Engineer: The target is a CoA-binding protein from Actinomycetota, possibly just one domain of it: MRTRPPIKELRRIYEESRTIAVVGASPDPNKRANVVPAYLKDQGYRIIPVNPNHDEVLGEMCYPSLLEVPDPVDVVDVFRPPIDCPDVARKAVGIGAKVLWLQLGILSDEAAHIAADGGLAFVEDHCIGQMHAMLGLGPGPVHDG

The starting antibody Fv, with its heavy chain (HC) and light chain (LC) each numbered sequentially, is: VH: EVQLQESGPSLVKPSQTLSLTCSVTGDSITIGLWSWIRKFPGNKLEYMGYIDARGLTYYHPSLKSRISITRDTSKNQYYLQLNSVTTEDTATYYCARAPYTYWGQGTSVTVSS VL: DIVLTQSPATLSVTPGDSVSLSCRASQSVTSDLHWYQQKSHESPRLLIKYIKRRVSGIPSRFSGSGSGTDFTLSINSVETEDFGMYFCQQDKGSVFTFGGGTKLEIK

Co-folded model of the target and the binder:
Amino acid sequence: MRTRPPIKELRRIYEESRTIAVVGASPDPNKRANVVPAYLKDQGYRIIPVNPNHDEVLGEMCYPSLLEVPDPVDVVDVFRPPIDCPDVARKAVGIGAKVLWLQLGILSDEAAHIAADGGLAFVEDHCIGQMHAMLGLGPGPVHDG
Amino acid sequence: EVQLQESGPSLVKPSQTLSLTCSVTGDSITIGLWSWIRKFPGNKLEYMGYIDARGLTYYHPSLKSRISITRDTSKNQYYLQLNSVTTEDTATYYCARAPYTYWGQGTSVTVSS
Amino acid sequence: DIVLTQSPATLSVTPGDSVSLSCRASQSVTSDLHWYQQKSHESPRLLIKYIKRRVSGIPSRFSGSGSGTDFTLSINSVETEDFGMYFCQQDKGSVFTFGGGTKLEIK
Repeated sequence: MRTRPPIKELRRIYEESRTIAVVGASPDPNKRANVVPAYLKDQGYRIIPVNPNHDEVLGEMCYPSLLEVPDPVDVVDVFRPPIDCPDVARKAVGIGAKVLWLQLGILSDEAAHIAADGGLAFVEDHCIGQMHAMLGLGPGPVHDG
Repeated sequence: EVQLQESGPSLVKPSQTLSLTCSVTGDSITIGLWSWIRKFPGNKLEYMGYIDARGLTYYHPSLKSRISITRDTSKNQYYLQLNSVTTEDTATYYCARAPYTYWGQGTSVTVSS
Repeated sequence: DIVLTQSPATLSVTPGDSVSLSCRASQSVTSDLHWYQQKSHESPRLLIKYIKRRVSGIPSRFSGSGSGTDFTLSINSVETEDFGMYFCQQDKGSVFTFGGGTKLEIK
């Protein structure tokens, strides 16, 4: 049974994080994998897009894998199907990320276990941009698709 | 520039433990995945396992009962221990940061009585 | 674990020939498929990462293609320095694996 993380934990994540790697980021402005990280970038977070199919997303260099990211990452924000999430979780642990966040509609018990074993805070089935707005930290992403 | 260098014995007797050291310069072993890989005489490569940024390990299932990968972050070194070796463990052993371009030069280990 | 099957095991060619080396995965590795070259007495050298991304310094005669479970390394106009072993490798699964290798040798 899954529940939303406590408000205090969510607020801590937003306040302490600076760098967000976005796995499955898209250059297509009609997709949530573009709209949500664009919102976070506008809110002052550093966005590192990760997608093997693109060289650049949202004006940022796009890496083909988390393992290629050269800088420390606070949050790994995931726009990938549930079947891919355990691999992403292992790599997030491997690079020393602090939070693994699976976007709205994405759930993985295996990824949750990997994150727990690696000491990462874990969120699933929530939009990171909408939760930011829910806490009063910003206006929220404008996309409802 | 990241550099890796393997060190350890070139000859180990059957049933003993093979112990190797990988010394890393140019980057910290507390970031990324740090691997042991070996090449058998028939030119086959085996990914033995890795240690991650938090010190957690992942091993090839065929080796799980007798492999140990550990590290010393203060020395920026990580280690391979392979227990109960047989002649089938004769190989060139590499340390590498996966899946990047950085490999050690390799160390040849012969298991023989 | 994910098995990578390389074919052919040996490929005998004359310099100047163009060749294709095959790697098939037992289940999808998405884009997490990489190609290495290993010459005698040398460490492996990463040629291609993530199916088709040529590593800096690798000649343009090397290219990669494929998706999901079926992958190809192509060498256009083989040079004498290209002879040696070629391996595919995946890092999608919980256990990373190499293919059995293809030996590229002079005819």

Analyst: All structures and binding effects here are computed predictions, not measurements.

Engineer: What do HC A53V in CDR-H2 and LC K92R in CDR-L3 do?

Analyst: They are expected to help. HC V53 keeps the backbone hydrogen bond to target G94 and adds packing against G94 and I95. LC R92 retains lysine's salt bridge to target D84 and contact with D87, while also hydrogen-bonding to the I83 backbone. Either replacement could be responsible, and both enter the running best.

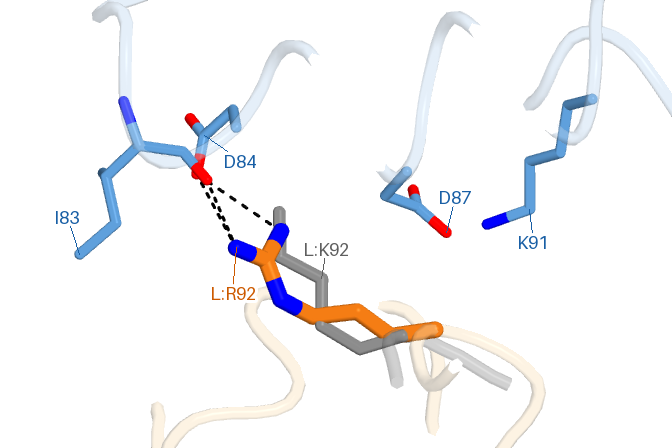
LC K92R near target I83, D84 and D87, with the old side chain gray, the new one orange and target residues blue. Only one of the repeated predictions is pictured each time, with dashes for its possible hydrogen bonds; some don't hold up in repeat predictions, and the text doesn't count them.

Engineer: And adding HC R54K in CDR-H2 with HC A98V in CDR-H3?

Analyst: This pair is also expected to help. HC K54 still touches target G96 and bonds to the G118 backbone, but loses arginine's bond to A97. HC V98 grazes target L67, which alanine did not steadily reach. HC V53 and P99 lose contact with target G94 and E68, respectively, so the contacts hardly explain the gain. Both replacements carry forward.

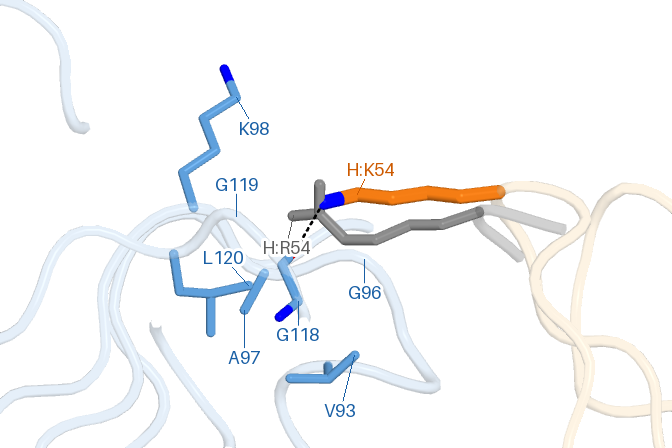
HC R54K beside target G96, A97 and G118.

Engineer: What about HC P99R in CDR-H3 with LC K49S in the framework?

Analyst: That is expected to hurt badly. The salt bridge to target E68 passes from LC K49 to HC R99, while proline's packing on target L67 disappears. Perhaps a relocated charge cannot make up for a nonpolar contact and proline's rigidity.

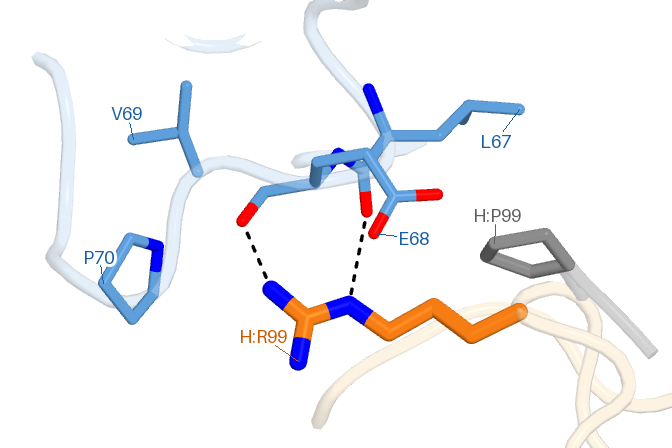
HC P99R near target L67 and E68.

Engineer: Suppose HC V53L and HC K54L go in together?

Analyst: They are expected to hurt severely. The mutant has no reliable predicted placement, so its contacts are unknown. In the running best, these residues bond to the target backbone at G94 and G118, and leucine lacks the side-chain donor that lysine offers.

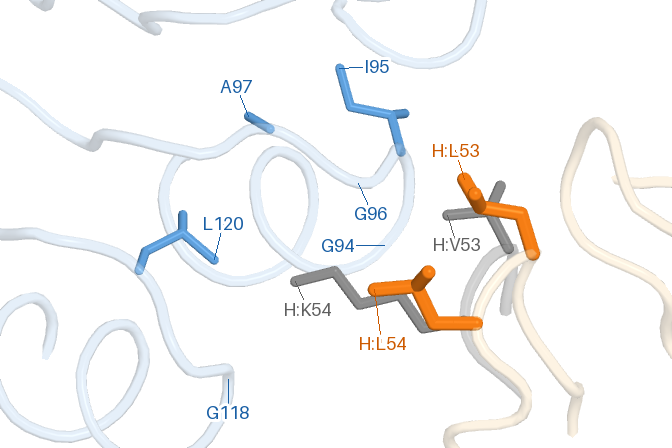
HC V53L and K54L, laid onto the earlier design's pose, near target G94, I95, G96 and G118.

Engineer: How does HC Y58I in CDR-H2 fare with HC P99L?

Analyst: It is expected to hurt considerably. HC I58 loses tyrosine's faint contact with target V93, and HC L99 meets target L67 just as proline did. Such small differences leave the drop unexplained, though proline may support the loop's shape.

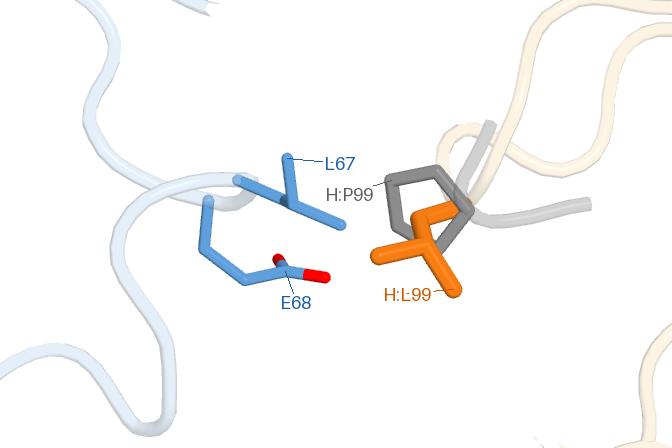
HC P99L beside target L67 and E68.

Engineer: Take HC V53M with LC S94Y in CDR-L3.

Analyst: Expect that mutant to hurt a great deal. HC M53 still touches target I95, but the backbone bond to G94 goes, along with HC L33's packing on G94 and HC K54's bond to G118. LC Y94 contacts target R90, as serine did. The added bulk may shift the heavy chain off the target's backbone.

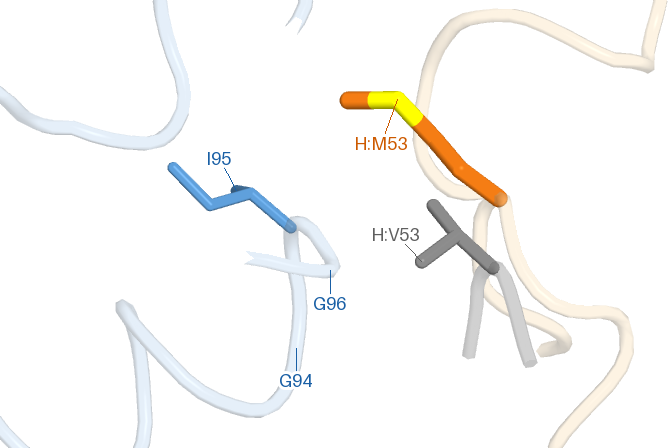
HC V53M by target G94, I95 and G96.

Engineer: What happens with LC K49R and LC S94E?

Analyst: They are expected to hurt. LC R49 preserves the salt bridge to target E68, and LC E94 rests against target R90 without forming one. LC R53 even gains a bond to the target's H54 backbone, so the contacts do not account for the decline.

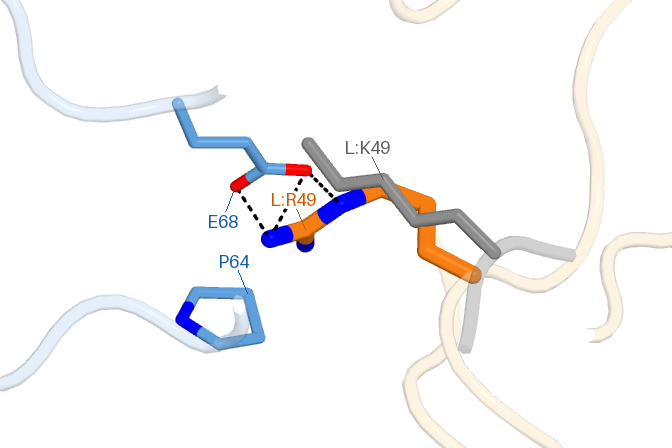
LC K49R near target P64 and E68.

Engineer: And LC R92V with LC S94T?

Analyst: Those are expected to hurt sharply. LC V92 keeps contact with target D87 and gains a backbone bond to R90, but gives up the D84 salt bridge and the I83 bond. LC T94 stays against target R90. Leaving acidic D84 without a polar partner may be costly.

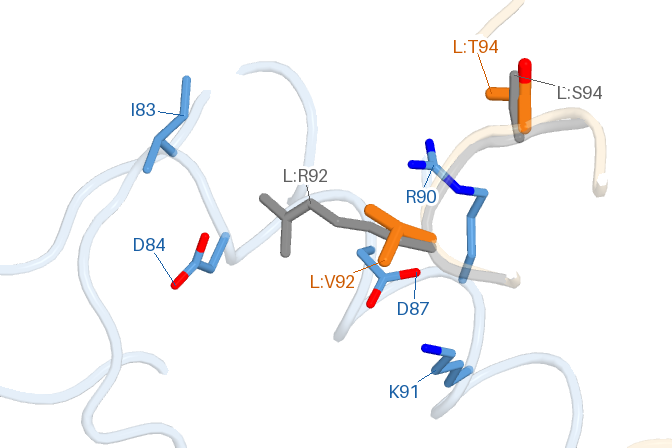
LC R92V and S94T among target I83, D84, D87 and R90.

Engineer: What of HC L33H in CDR-H1 with LC G93Y in CDR-L3?

Analyst: The pair is expected to hurt greatly, and the model cannot place it with confidence. HC L33 packs against target L67 and G94, a patch that may suit polar histidine poorly. LC G93 only brushes target R90, but tyrosine could crowd or reshape that loop.

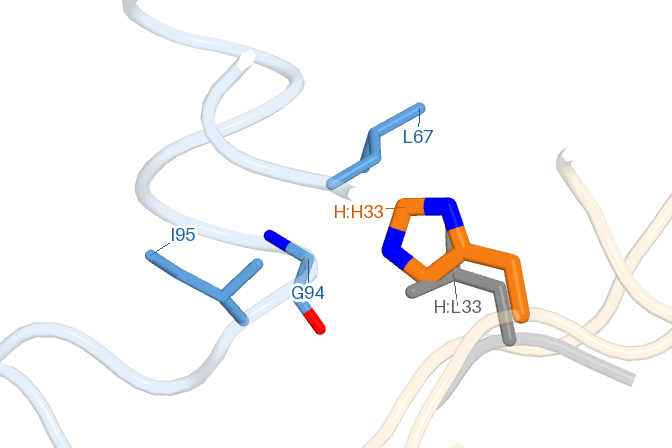
HC L33H near target L67, G94 and I95.

Engineer: How about LC D91G and LC R92Q, both in CDR-L3?

Analyst: They are expected to make little difference, and the running best stays. LC G91 keeps the bond to target K91, which uses the binder's backbone. LC Q92 loses the D84 salt bridge and I83 bond, still touches D87, and bonds through its backbone to R90. Meanwhile, LC T30 gains a hydrogen bond to target D84, and LC R53 one to the H54 backbone. These may compensate, so the salt bridge looks dispensable in this combination.

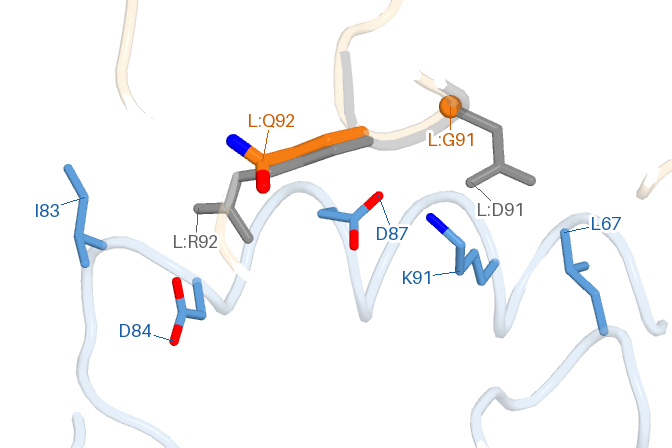
LC R92Q and D91G near target I83, D84, D87 and K91.

Engineer: What follows from LC K49Y with LC R92N?

Analyst: This mutant is expected to hurt heavily, with no dependable binding arrangement. It removes the positive charges that pair with target E68 and D84. Losing both at once is a plausible cause, though their shares cannot be separated.

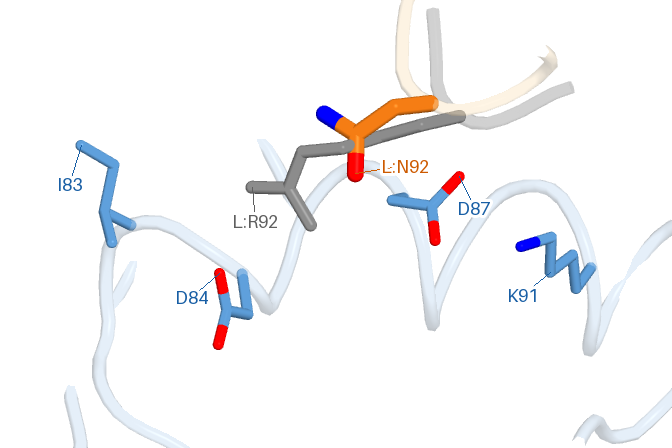
LC R92N beside target I83, D84 and D87.

Engineer: Consider LC D32Y in CDR-L1 with LC S94D.

Analyst: These too are expected to hurt badly, and their placement is uncertain. LC D32 lies close to the like-charged target D87, but forms a salt bridge with target K91 that tyrosine cannot make. That attraction may outweigh the repulsion, although the new charge at LC 94, where serine meets target R90, could also matter.

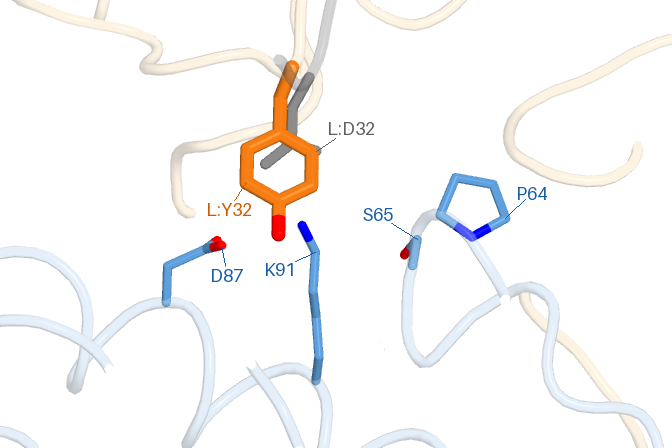
LC D32Y near target D87 and K91.

Engineer: What about HC D52G in CDR-H2 with LC F96W in CDR-L3?

Analyst: Together they are expected to help. LC W96 reaches target L67, where phenylalanine had no steady contact. HC G52 touches target G94 more lightly than aspartate did, HC L56 gains packing on G118, and HC K54 loses its bond there. The larger ring and the removal of a charge may both suit this nonpolar surface. Both replacements join the running best.

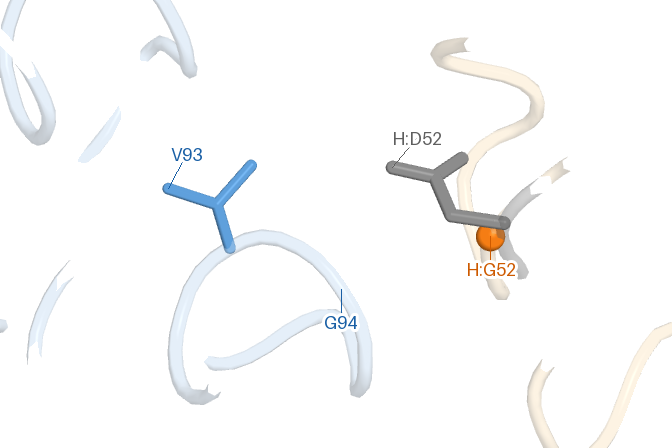
HC D52G beside target V93 and G94.

Engineer: And HC V98D with LC S94L?

Analyst: That is expected to hurt. HC V98 now packs against target L67, and aspartate loses this contact, consistent with a charge suiting leucine poorly. LC L94 still meets target R90, and HC K54 gains a bond to the A97 backbone.

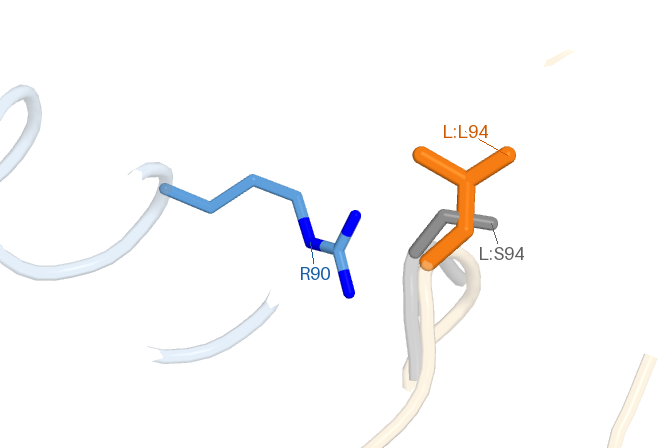
LC S94L next to target R90.

Engineer: What do LC S31R in CDR-L1 and LC R53H in CDR-L2 do?

Analyst: They are expected to hurt. LC R31 touches target P52 as serine did. LC H53 loses arginine's salt bridge to target D55, bond to the P52 backbone and packing on P64, probably because histidine is shorter and mostly neutral. HC K54 again bonds to target A97, evidently without compensating.

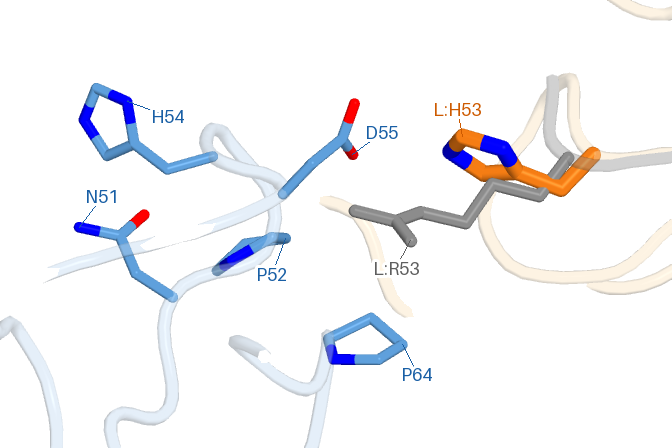
LC R53H near target P52, D55 and P64.

Engineer: Which design comes out best overall?

Analyst: The one carrying HC D52G, A53V, R54K and A98V with LC K92R and F96W. It has a confident modelled interface and is predicted to bind far better than the start: VH: EVQLQESGPSLVKPSQTLSLTCSVTGDSITIGLWSWIRKFPGNKLEYMGYIGVKGLTYYHPSLKSRISITRDTSKNQYYLQLNSVTTEDTATYYCARVPYTYWGQGTSVTVSS VL: DIVLTQSPATLSVTPGDSVSLSCRASQSVTSDLHWYQQKSHESPRLLIKYIKRRVSGIPSRFSGSGSGTDFTLSINSVETEDFGMYFCQQDRGSVWTFGGGTKLEIK

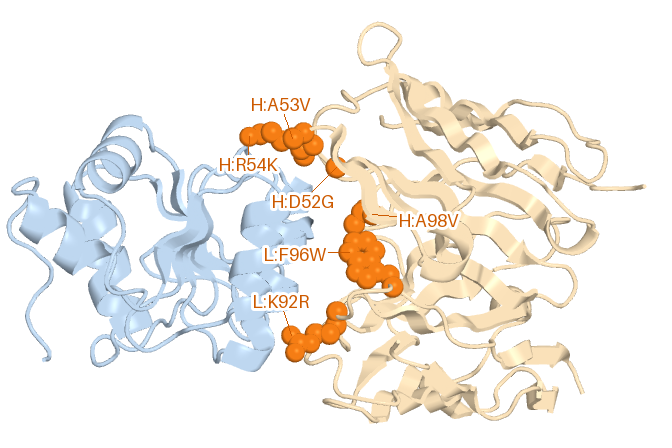
The final complex, with the target pale blue, the binder pale orange and side chains that differ from the start as orange spheres.

Engineer: So what does this target want from a binder?

Analyst: The predictions favor nonpolar side chains around target L67, G94 and I95: HC L33, V53 and V98, plus LC W96, with HC V53 also bonding to the G94 backbone. They favor charge partners nearby: LC K49 for target E68, LC R53 for D55, LC D32 for K91, and LC R92 for D84, though glutamine is tolerated at LC 92 alongside D91G. LC Y50 adds packing and a hydrogen bond at target E68.

They disfavor longer side chains at HC 53, polar ones at HC 33 or 98, and replacing HC P99 or LC S94. Every replacement comes paired with another, however, so these preferences remain inferences.